The target is UPF0235 protein HZA04_10305 from a Nitrospinota bacterium.

Target sequence: MKNWIKPVAGGAVLTCRVVPSASRSEIAGFTEEAVRIRIAAPPVDGKANAELERFLAKFLKVPKSAVAVVKGESGKLKKVMVAGIGPEELAKRLEEAK

Starting nanobody, numbered sequentially along its chain: QVQLQESGGGLVQAGGSLRLSCAASGSIFSFNGMGWYRQAPGKQRELVAHSNRGGKAHYADSVKGRFTISRDNAKNTVYLQMNSLKPEDTAVYYCNALYIGDDDSVYEYWGQGTQVTVSS

Modelled complex:
Amino acid sequence: MKNWIKPVAGGAVLTCRVVPSASRSEIAGFTEEAVRIRIAAPPVDGKANAELERFLAKFLKVPKSAVAVVKGESGKLKKVMVAGIGPEELAKRLEEAK
Amino acid sequence: QVQLQESGGGLVQAGGSLRLSCAASGSIFSFNGMGWYRQAPGKQRELVAHSNRGGKAHYADSVKGRFTISRDNAKNTVYLQMNSLKPEDTAVYYCNALYIGDDDSVYEYWGQGTQVTVSS
Repeated sequence: MKNWIKPVAGGAVLTCRVVPSASRSEIAGFTEEAVRIRIAAPPVDGKANAELERFLAKFLKVPKSAVAVVKGESGKLKKVMVAGIGPEELAKRLEEAK
Repeated sequence: QVQLQESGGGLVQAGGSLRLSCAASGSIFSFNGMGWYRQAPGKQRELVAHSNRGGKAHYADSVKGRFTISRDNAKNTVYLQMNSLKPEDTAVYYCNALYIGDDDSVYEYWGQGTQVTVSS
């Protein structure tokens, strides 16, 4: 049902729509296509990507190394690999923090 | 058909070094990510290091400063330089590659694994 999460054997790949330069990093909502995430970092020199990885790791309670932007590094629609947590538990954690 | 082949594993004394290689064959595309996982007996497989297409690296805390991941995109190959090895690094090391198509299809590939054994 959810198009923003795709399973892999090691975890999942998330589709995130990022709004940079926010006052704080937070889950801002869900669409069929993406998790909308506000990011407290400018969209320059990889700063937004680094903050996205940090925020998601903290939010999901996984090591920072387990979260990596793997596609869309220069765009607002990003694919993020999350290792070590299955797609069902991952979706549950993201949706519970509404 | 994509196949990943690891090499470079073996037996080494604590404090030693090894360099793992993983070559991808059968691929006509560039992977969005390549990385290394490891699994010790009786433990869950864990991410060791990951590199995106642009070379941005992520490392497990237990290996930071000791291990270095790198990619040779022209050879479709990823490497793991392992320095200052410890007995707790003993595991089967698996190569992993991730491709995400323009239609958002996600393809994941794994190697067969290479054993690394670090003796005290």

The structures and binding effects described here, however plausible, are computed predictions and not measurements.

Problem: With the starting nanobody as the reference, is predicted binding better after the CDR3 swap V106A, or not?

Solution: Not. It's worse, and the reference stands. Val106 rests against target Lys6 and Val13, whereas the smaller alanine only grazes them and target Val8. The binder's Asp102 also loses its salt bridge to target Lys71. A methyl group is probably too short to cover this patch.

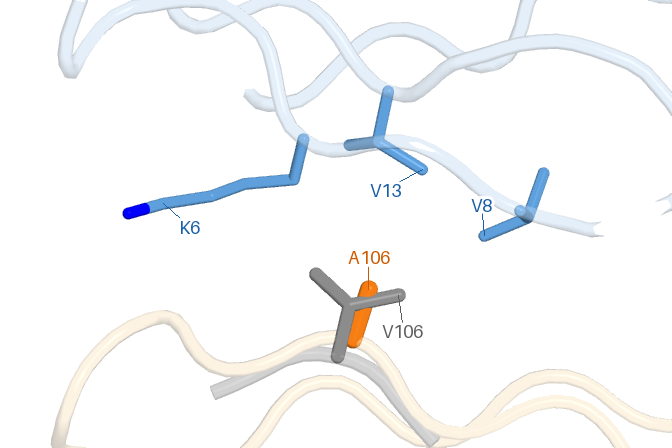
V106A beside target Lys6, Val8 and Val13, with the old side chain gray, the new one orange and target residues blue. Each close-up shows one of several predicted models, with close polar atoms joined by dashes; some don't hold up in repeat predictions, and the text doesn't count them.

Problem: Assume G101R were introduced in CDR3. Is binding to the target predicted to drop?

Solution: No, it's predicted to rise, and this variant becomes the reference. Glycine and arginine make the same backbone hydrogen bond to target Lys71, so the new side chain offers no direct explanation. Elsewhere, the binder's Trp110 meets target Ala9, its Leu98 trades target Val13 for Met81, and its Asn32 loses a hydrogen bond. Replacing a flexible glycine may steady the loop.

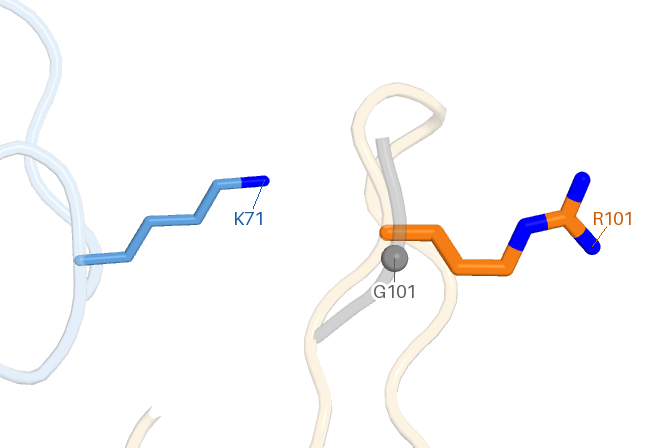
G101R with target Lys71.

Problem: Relative to the reference, would F29Y in CDR1 be expected to raise or lower binding?

Solution: Neither; it would likely leave binding about the same. Neither ring makes lasting contact with the target, so the added hydroxyl has no evident partner there. Phe29 stays.

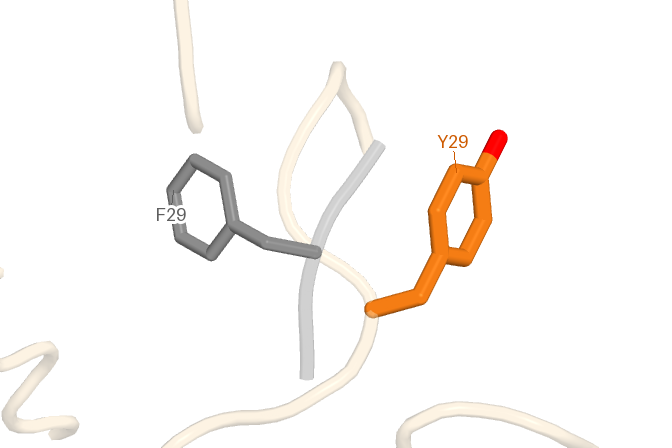
F29Y, with no target residue near enough to draw.

Problem: Is predicted binding better after D104G in CDR3, or not?

Solution: Not better; essentially unchanged, so the reference stands. Asp104 forms a salt bridge with target Lys79, while glycine only brushes target Lys6 and Lys79. The binder's Arg101 also loses its backbone hydrogen bond to target Lys71. The salt bridge seems dispensable, as charge pairs exposed to water often are.

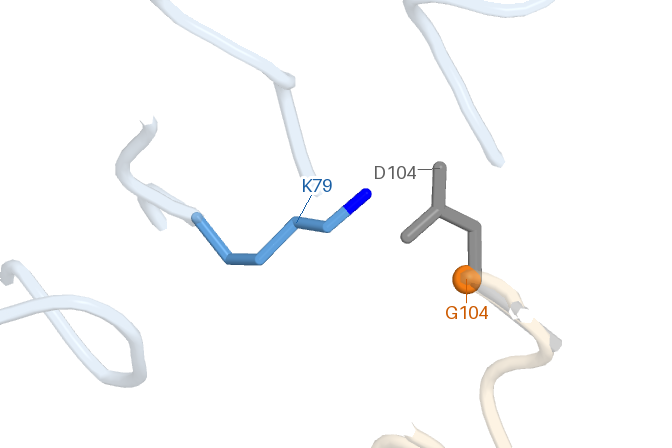
D104G with target Lys79.

Problem: Assume G33V/D104G, in CDR1 and CDR3, were introduced. Is binding predicted to drop?

Solution: No, it's predicted to rise, and both swaps enter the reference. Gly33 has no stable contact, but valine settles against target Val70, while position 104 again gives up its salt bridge. The binder shifts: its Asn32 hydrogen-bonds to the backbone of target Val70 and its framework Tyr37 engages target Ala9, while its His58 leaves target Glu53, Val67 and Ala68. Since D104G alone is neutral, the gain probably comes from the hydrophobic contact at 33, at least alongside Gly104.

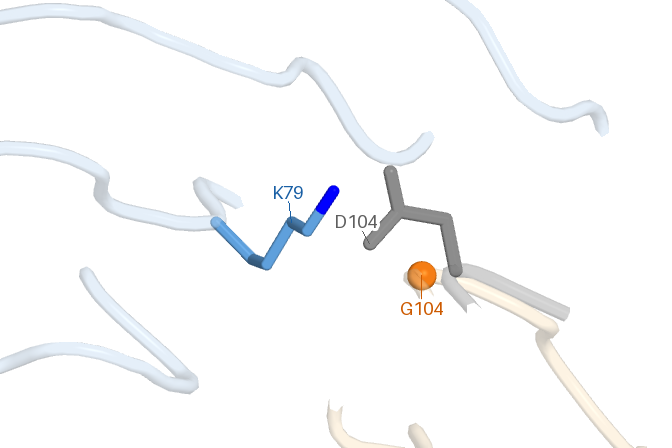
The D104G swap of G33V/D104G, with target Lys79.

Problem: Would H50M/H58S, both in CDR2, be expected to raise or lower binding relative to the reference?

Solution: Lower it, most likely, and by a lot. Methionine at 50 touches target Met81 just as histidine does. His58 hydrogen-bonds to target Ser65 and lies against Ser65, Ala66 and Ala83, but serine keeps only a contact with Ser65. The binder's Lys56 also lets go of target Lys64 and Ser65. Losing the ring at 58 is a plausible cause, though the two swaps cannot be separated. Neither is kept.

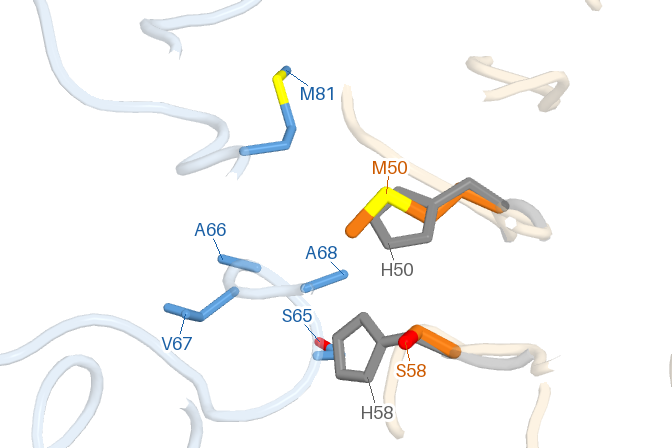
H50M/H58S with target Ser65, Ala66, Val67, Ala68 and Met81, the old binder laid onto the new pose.

Problem: Is predicted binding better after L98F in CDR3, or not?

Solution: Not better; about level, so Leu98 stays. Leucine touches target Val8, and phenylalanine extends to target Val13 and Met81 as well. This hydrophobic patch apparently has room for a ring, but the extra contact brings no clear benefit.

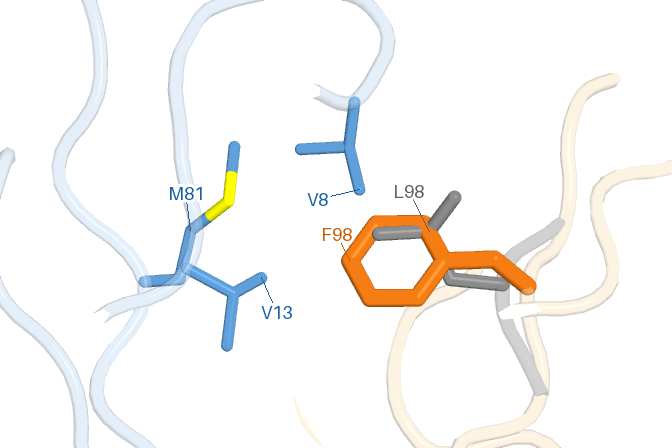
L98F with target Val8, Val13 and Met81.

Problem: Assume V33Y were introduced in CDR1. Is binding predicted to drop?

Solution: No, it's predicted to stay level, and Val33 remains. Tyrosine keeps valine's contact with target Val70 and adds target Met81. The binder shifts, however: its His50 moves from target Met81 to Ser65, Ala66 and Ala68, and its Tyr37 leaves target Ala9. The gains and losses may simply cancel.

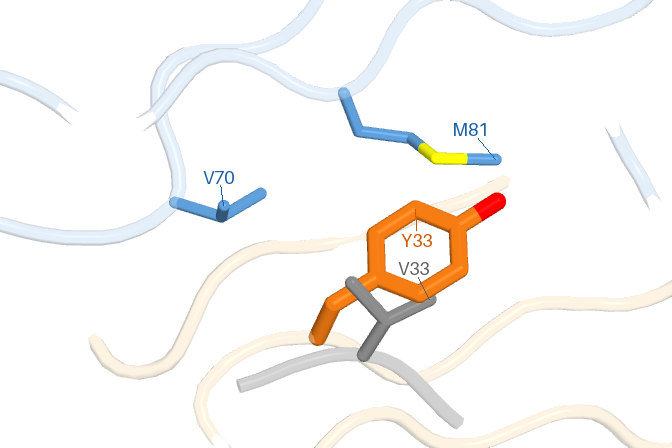
V33Y with target Val70 and Met81.

Problem: Relative to the reference, would K56H in CDR2 be expected to raise or lower binding?

Solution: Neither; binding would likely change little, so Lys56 stays. Lysine forms a salt bridge with target Glu53, hydrogen-bonds to the backbone of target Lys64 and Val67, and touches target Ser65 and Ala68. Histidine loses the salt bridge but still touches Ala68 and bonds to the target backbone at Ser65 and Val67. Donating hydrogen bonds here may matter more than carrying a positive charge.

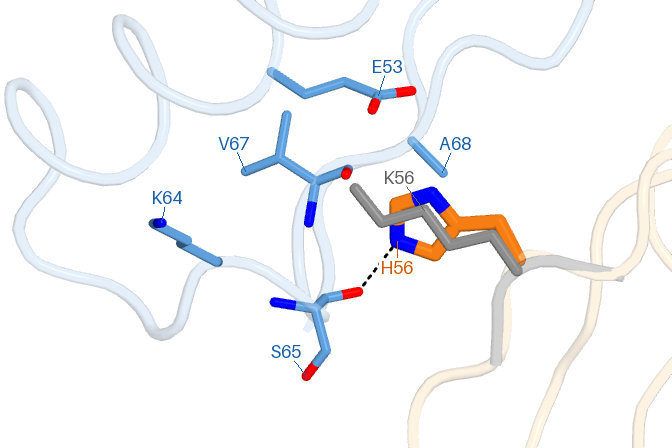
K56H with target Glu53, Lys64, Ser65, Val67 and Ala68.

Problem: Is predicted binding better after E108D in CDR3, or not?

Solution: Not. It's much worse, and Glu108 stays. Aspartate keeps glutamate's hydrogen bond to the backbone of target Ala9 and even adds contact with target Val8. But the binder's Tyr37 loses its hold on Ala9, and its Asn52 loses a hydrogen bond to the backbone of target Val69. Keeping the bond with a shorter side chain may pull the rest of the interface out of line.

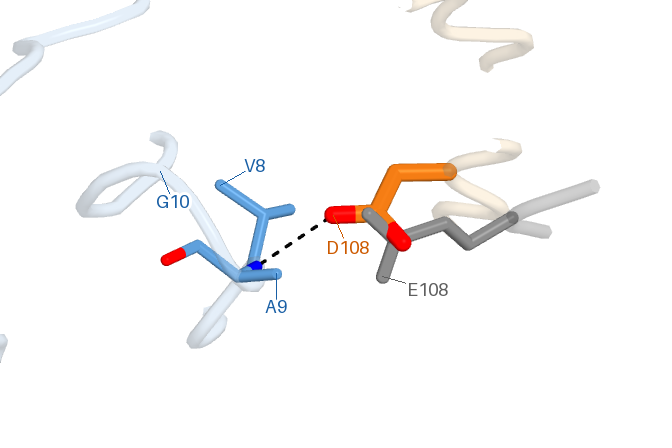
E108D with target Val8, Ala9 and Gly10.

Problem: Assume K56E were introduced in CDR2. Is binding predicted to drop?

Solution: Yes, it's predicted to drop steeply, so the swap is discarded. Lysine's salt bridge and backbone hydrogen bonds give way to a negative charge close to target Glu53. The binder shifts, its Asn32 losing contact with target Val70 and its Tyr37 with target Ala9. Glutamate probably repels Glu53, and a carboxylate cannot donate hydrogen bonds to backbone carbonyls.

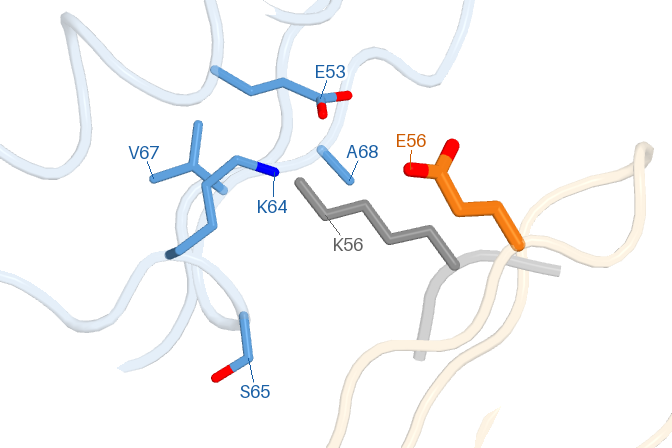
K56E with target Glu53, Lys64, Ser65, Val67 and Ala68.

Problem: Would L98Y in CDR3 be expected to raise or lower binding relative to the reference?

Solution: Lower it sharply, most likely, so Leu98 remains. Tyrosine keeps leucine's contact with target Val8, adds target Met81 and hydrogen-bonds to the backbone of target Ala9. Meanwhile the binder's Glu108 loses its own bond to Ala9, and its His58 the bond to target Ser65. Since phenylalanine is tolerated, the hydroxyl is the likely problem, perhaps because it displaces Glu108.

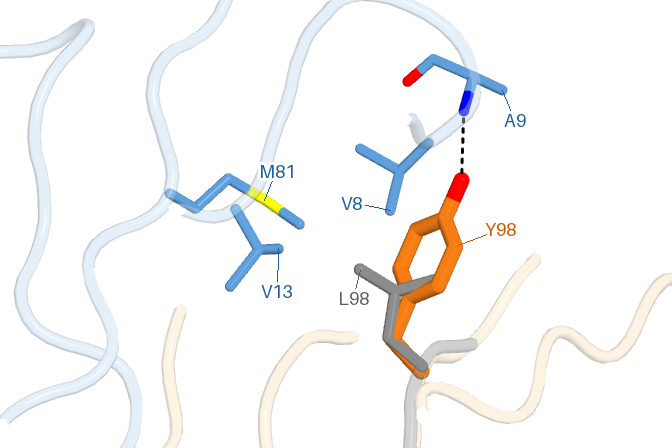
L98Y with target Val8, Ala9, Val13 and Met81.

Problem: Is predicted binding better after K56D in CDR2, or not?

Solution: Not. It's far worse, and Lys56 stays. Aspartate holds none of lysine's contacts and finds no stable ones of its own. The binder shifts, again loosening its Asn32 from target Val70 and its Tyr37 from target Ala9. Both acids fare badly where lysine and histidine do well, suggesting that this site near target Glu53 needs a hydrogen-bond donor without negative charge.

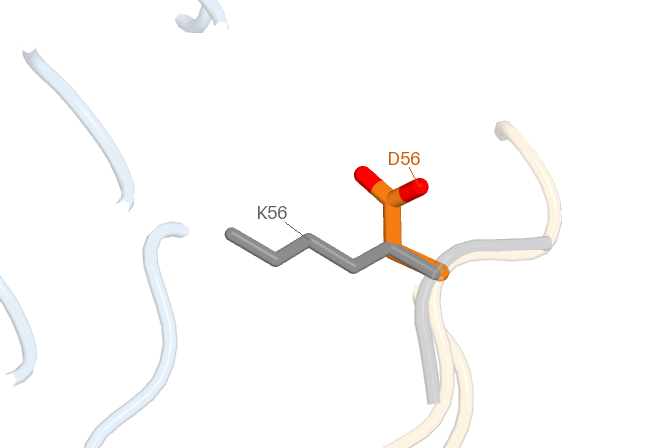
K56D, the old binder laid onto the new pose, with no target residue near enough to draw.

Problem: Assume H58Y were introduced in CDR2. Is binding predicted to drop?

Solution: No, it's predicted to rise, and Tyr58 joins the reference. Tyrosine lies against target Ser65, Ala66 and Ala83 as histidine does, but without the hydrogen bond to Ser65. The binder's Lys56 also stops touching that serine. No new contact accounts for the gain, though a larger, less polar ring may cover these small side chains better.

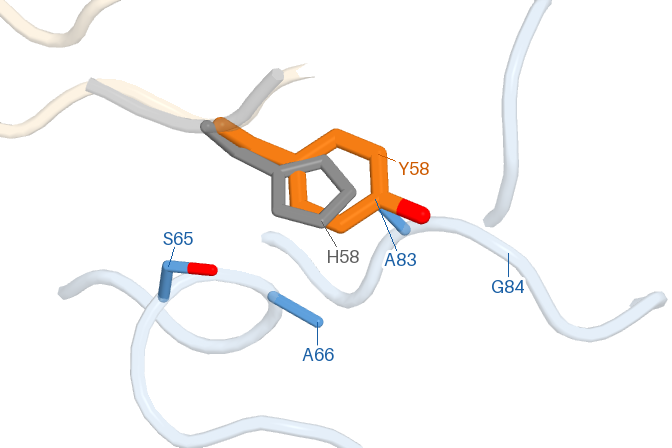
H58Y with target Ser65, Ala66, Ala83 and Gly84.

Problem: Relative to the reference, would R101Q in CDR3 be expected to raise or lower binding?

Solution: Neither; it would likely stay about even, and Arg101 is retained. In this reference arginine only skims target Lys71, and glutamine skims target Lys71 and Lys79. The positive charge looks unnecessary, which fits the idea that G101R helps through loop shape.

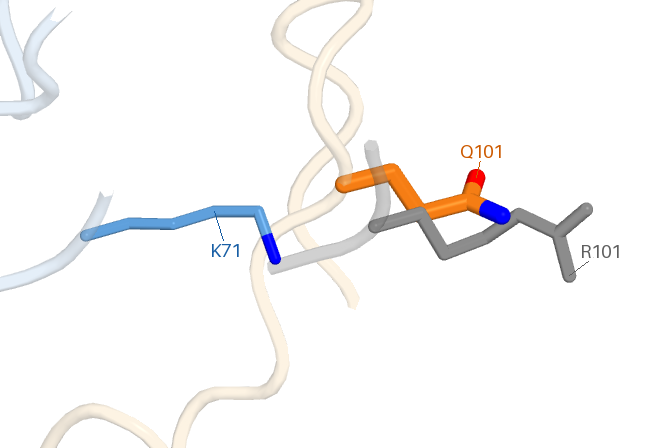
R101Q with target Lys71.

Problem: Is predicted binding better after R53F/I100W, in CDR2 and CDR3, or not?

Solution: Not. It's much worse, and neither swap is kept. Arg53 grazes target Val70, whereas phenylalanine makes no lasting contact. Tryptophan at 100 keeps isoleucine's contacts with target Val13, Lys71 and Lys79, including the backbone hydrogen bond to Lys71, and adds target Val8 and Val70. However, the binder's Val106 leaves target Lys6, and its Glu108 loses the bond to target Ala9. The bulky ring may crowd CDR3, but either swap could be responsible.

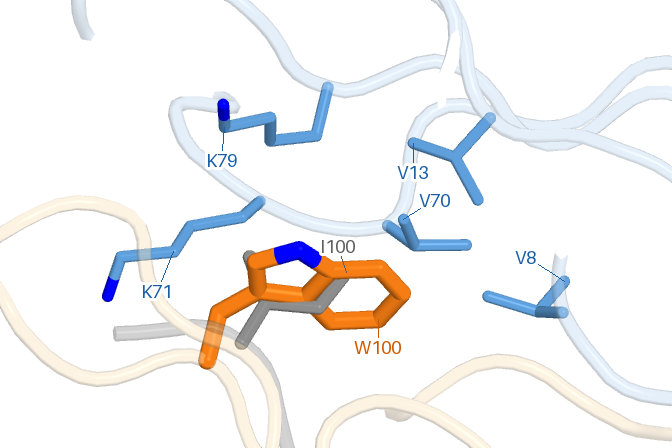
The I100W swap of R53F/I100W, with target Val8, Val13, Val70, Lys71 and Lys79.

Problem: Assume Y58E were introduced in CDR2. Is binding predicted to drop?

Solution: Yes, it's predicted to drop a long way, so Tyr58 stays. Glutamate still touches target Ser65 and gains a salt bridge to target Lys64, but it abandons target Ala66 and Ala83 and sits near the like charge of target Glu53. The binder's Lys56 ends up near target Lys64, another like-charged pair, and its Tyr37 leaves target Ala9 and Gly10. The salt bridge apparently cannot make up for the lost ring and the repulsion.

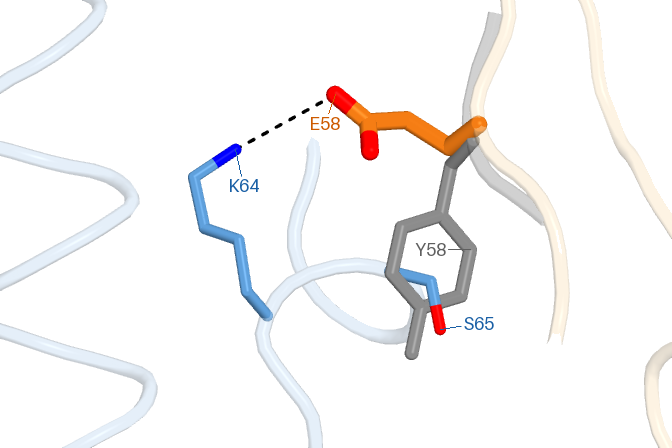
Y58E with target Lys64 and Ser65, the old binder laid onto the new pose.

Problem: Would Y58F in CDR2 be expected to raise or lower binding relative to the reference?

Solution: Neither; it would likely leave binding much as it is, and the reference stands. Phenylalanine covers target Ser65, Ala66 and Ala83 just as tyrosine does. This suggests that the ring does the work and the hydroxyl is optional.

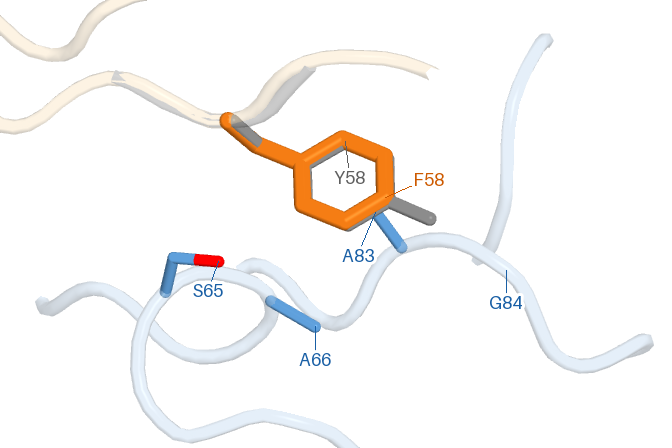
Y58F with target Ser65, Ala66, Ala83 and Gly84.

Problem: Is predicted binding better after N32L in CDR1, or not?

Solution: Not. It's far worse, and Asn32 stays. Asparagine nestles against target Val70 and hydrogen-bonds to its backbone, while leucine holds no stable contact. The binder's Tyr37 also loses some contact with target Gly10. Leucine is similar in size but has no amide, so the polar link to the target's strand is probably what matters.

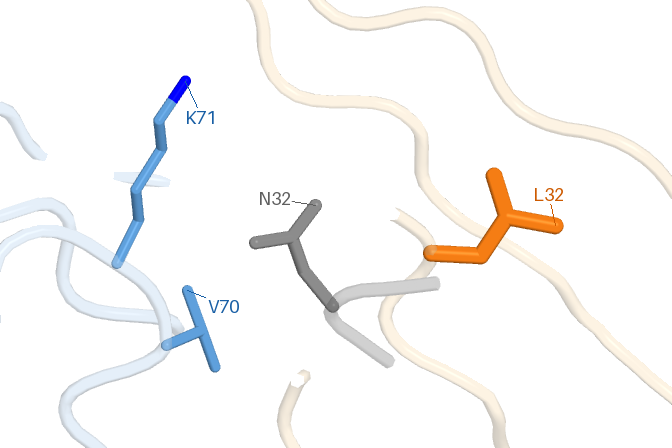
N32L with target Val70 and Lys71.

The best design overall carries G33V/H58Y/G101R/D104G. It is predicted to bind far better than the starting nanobody, and its interface is modelled with confidence.

Final sequence: QVQLQESGGGLVQAGGSLRLSCAASGSIFSFNVMGWYRQAPGKQRELVAHSNRGGKAYYADSVKGRFTISRDNAKNTVYLQMNSLKPEDTAVYYCNALYIRDDGSVYEYWGQGTQVTVSS

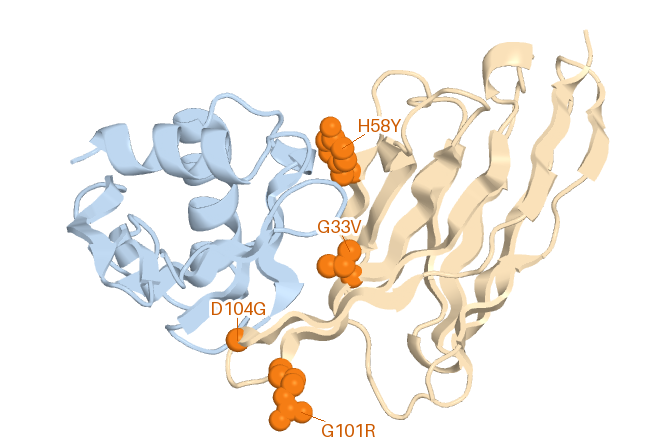
The final complex, with the target pale blue, the binder pale orange and the side chains that differ from the start as orange spheres.

For this target, the predictions favor a binder that combines hydrogen bonds to the target's backbone with well-fitted hydrophobic contacts. At target Val70, they favor the binder's Asn32 for its amide, next to valine at 33, where tyrosine does about as well. In CDR2, they favor a donor such as lysine or histidine at 56, and tyrosine or phenylalanine at 58 over target Ser65, Ala66 and Ala83. The binder's His50 and Asn52 support this region at target Met81 and Val69.

In CDR3, the predictions favor leucine or phenylalanine at 98, valine over alanine at 106, and arginine or glutamine at 101. The binder's Ile100 and Asp102 hold target Lys71, while the salt bridge from position 104 appears optional. The target's loop at Ala9 and Gly10 is held by the binder's Tyr37, Glu108 and Trp110, a grip that weakens in many of the poorer variants.

The predictions argue against acids at binder positions 56 and 58 near target Glu53, leucine at 32, tyrosine at 98 and a shortened side chain at 106 or 108. The pairs H50M/H58S and R53F/I100W are also disfavored. Extra contacts from a larger side chain are no guarantee of better predicted binding when existing ones are lost in exchange.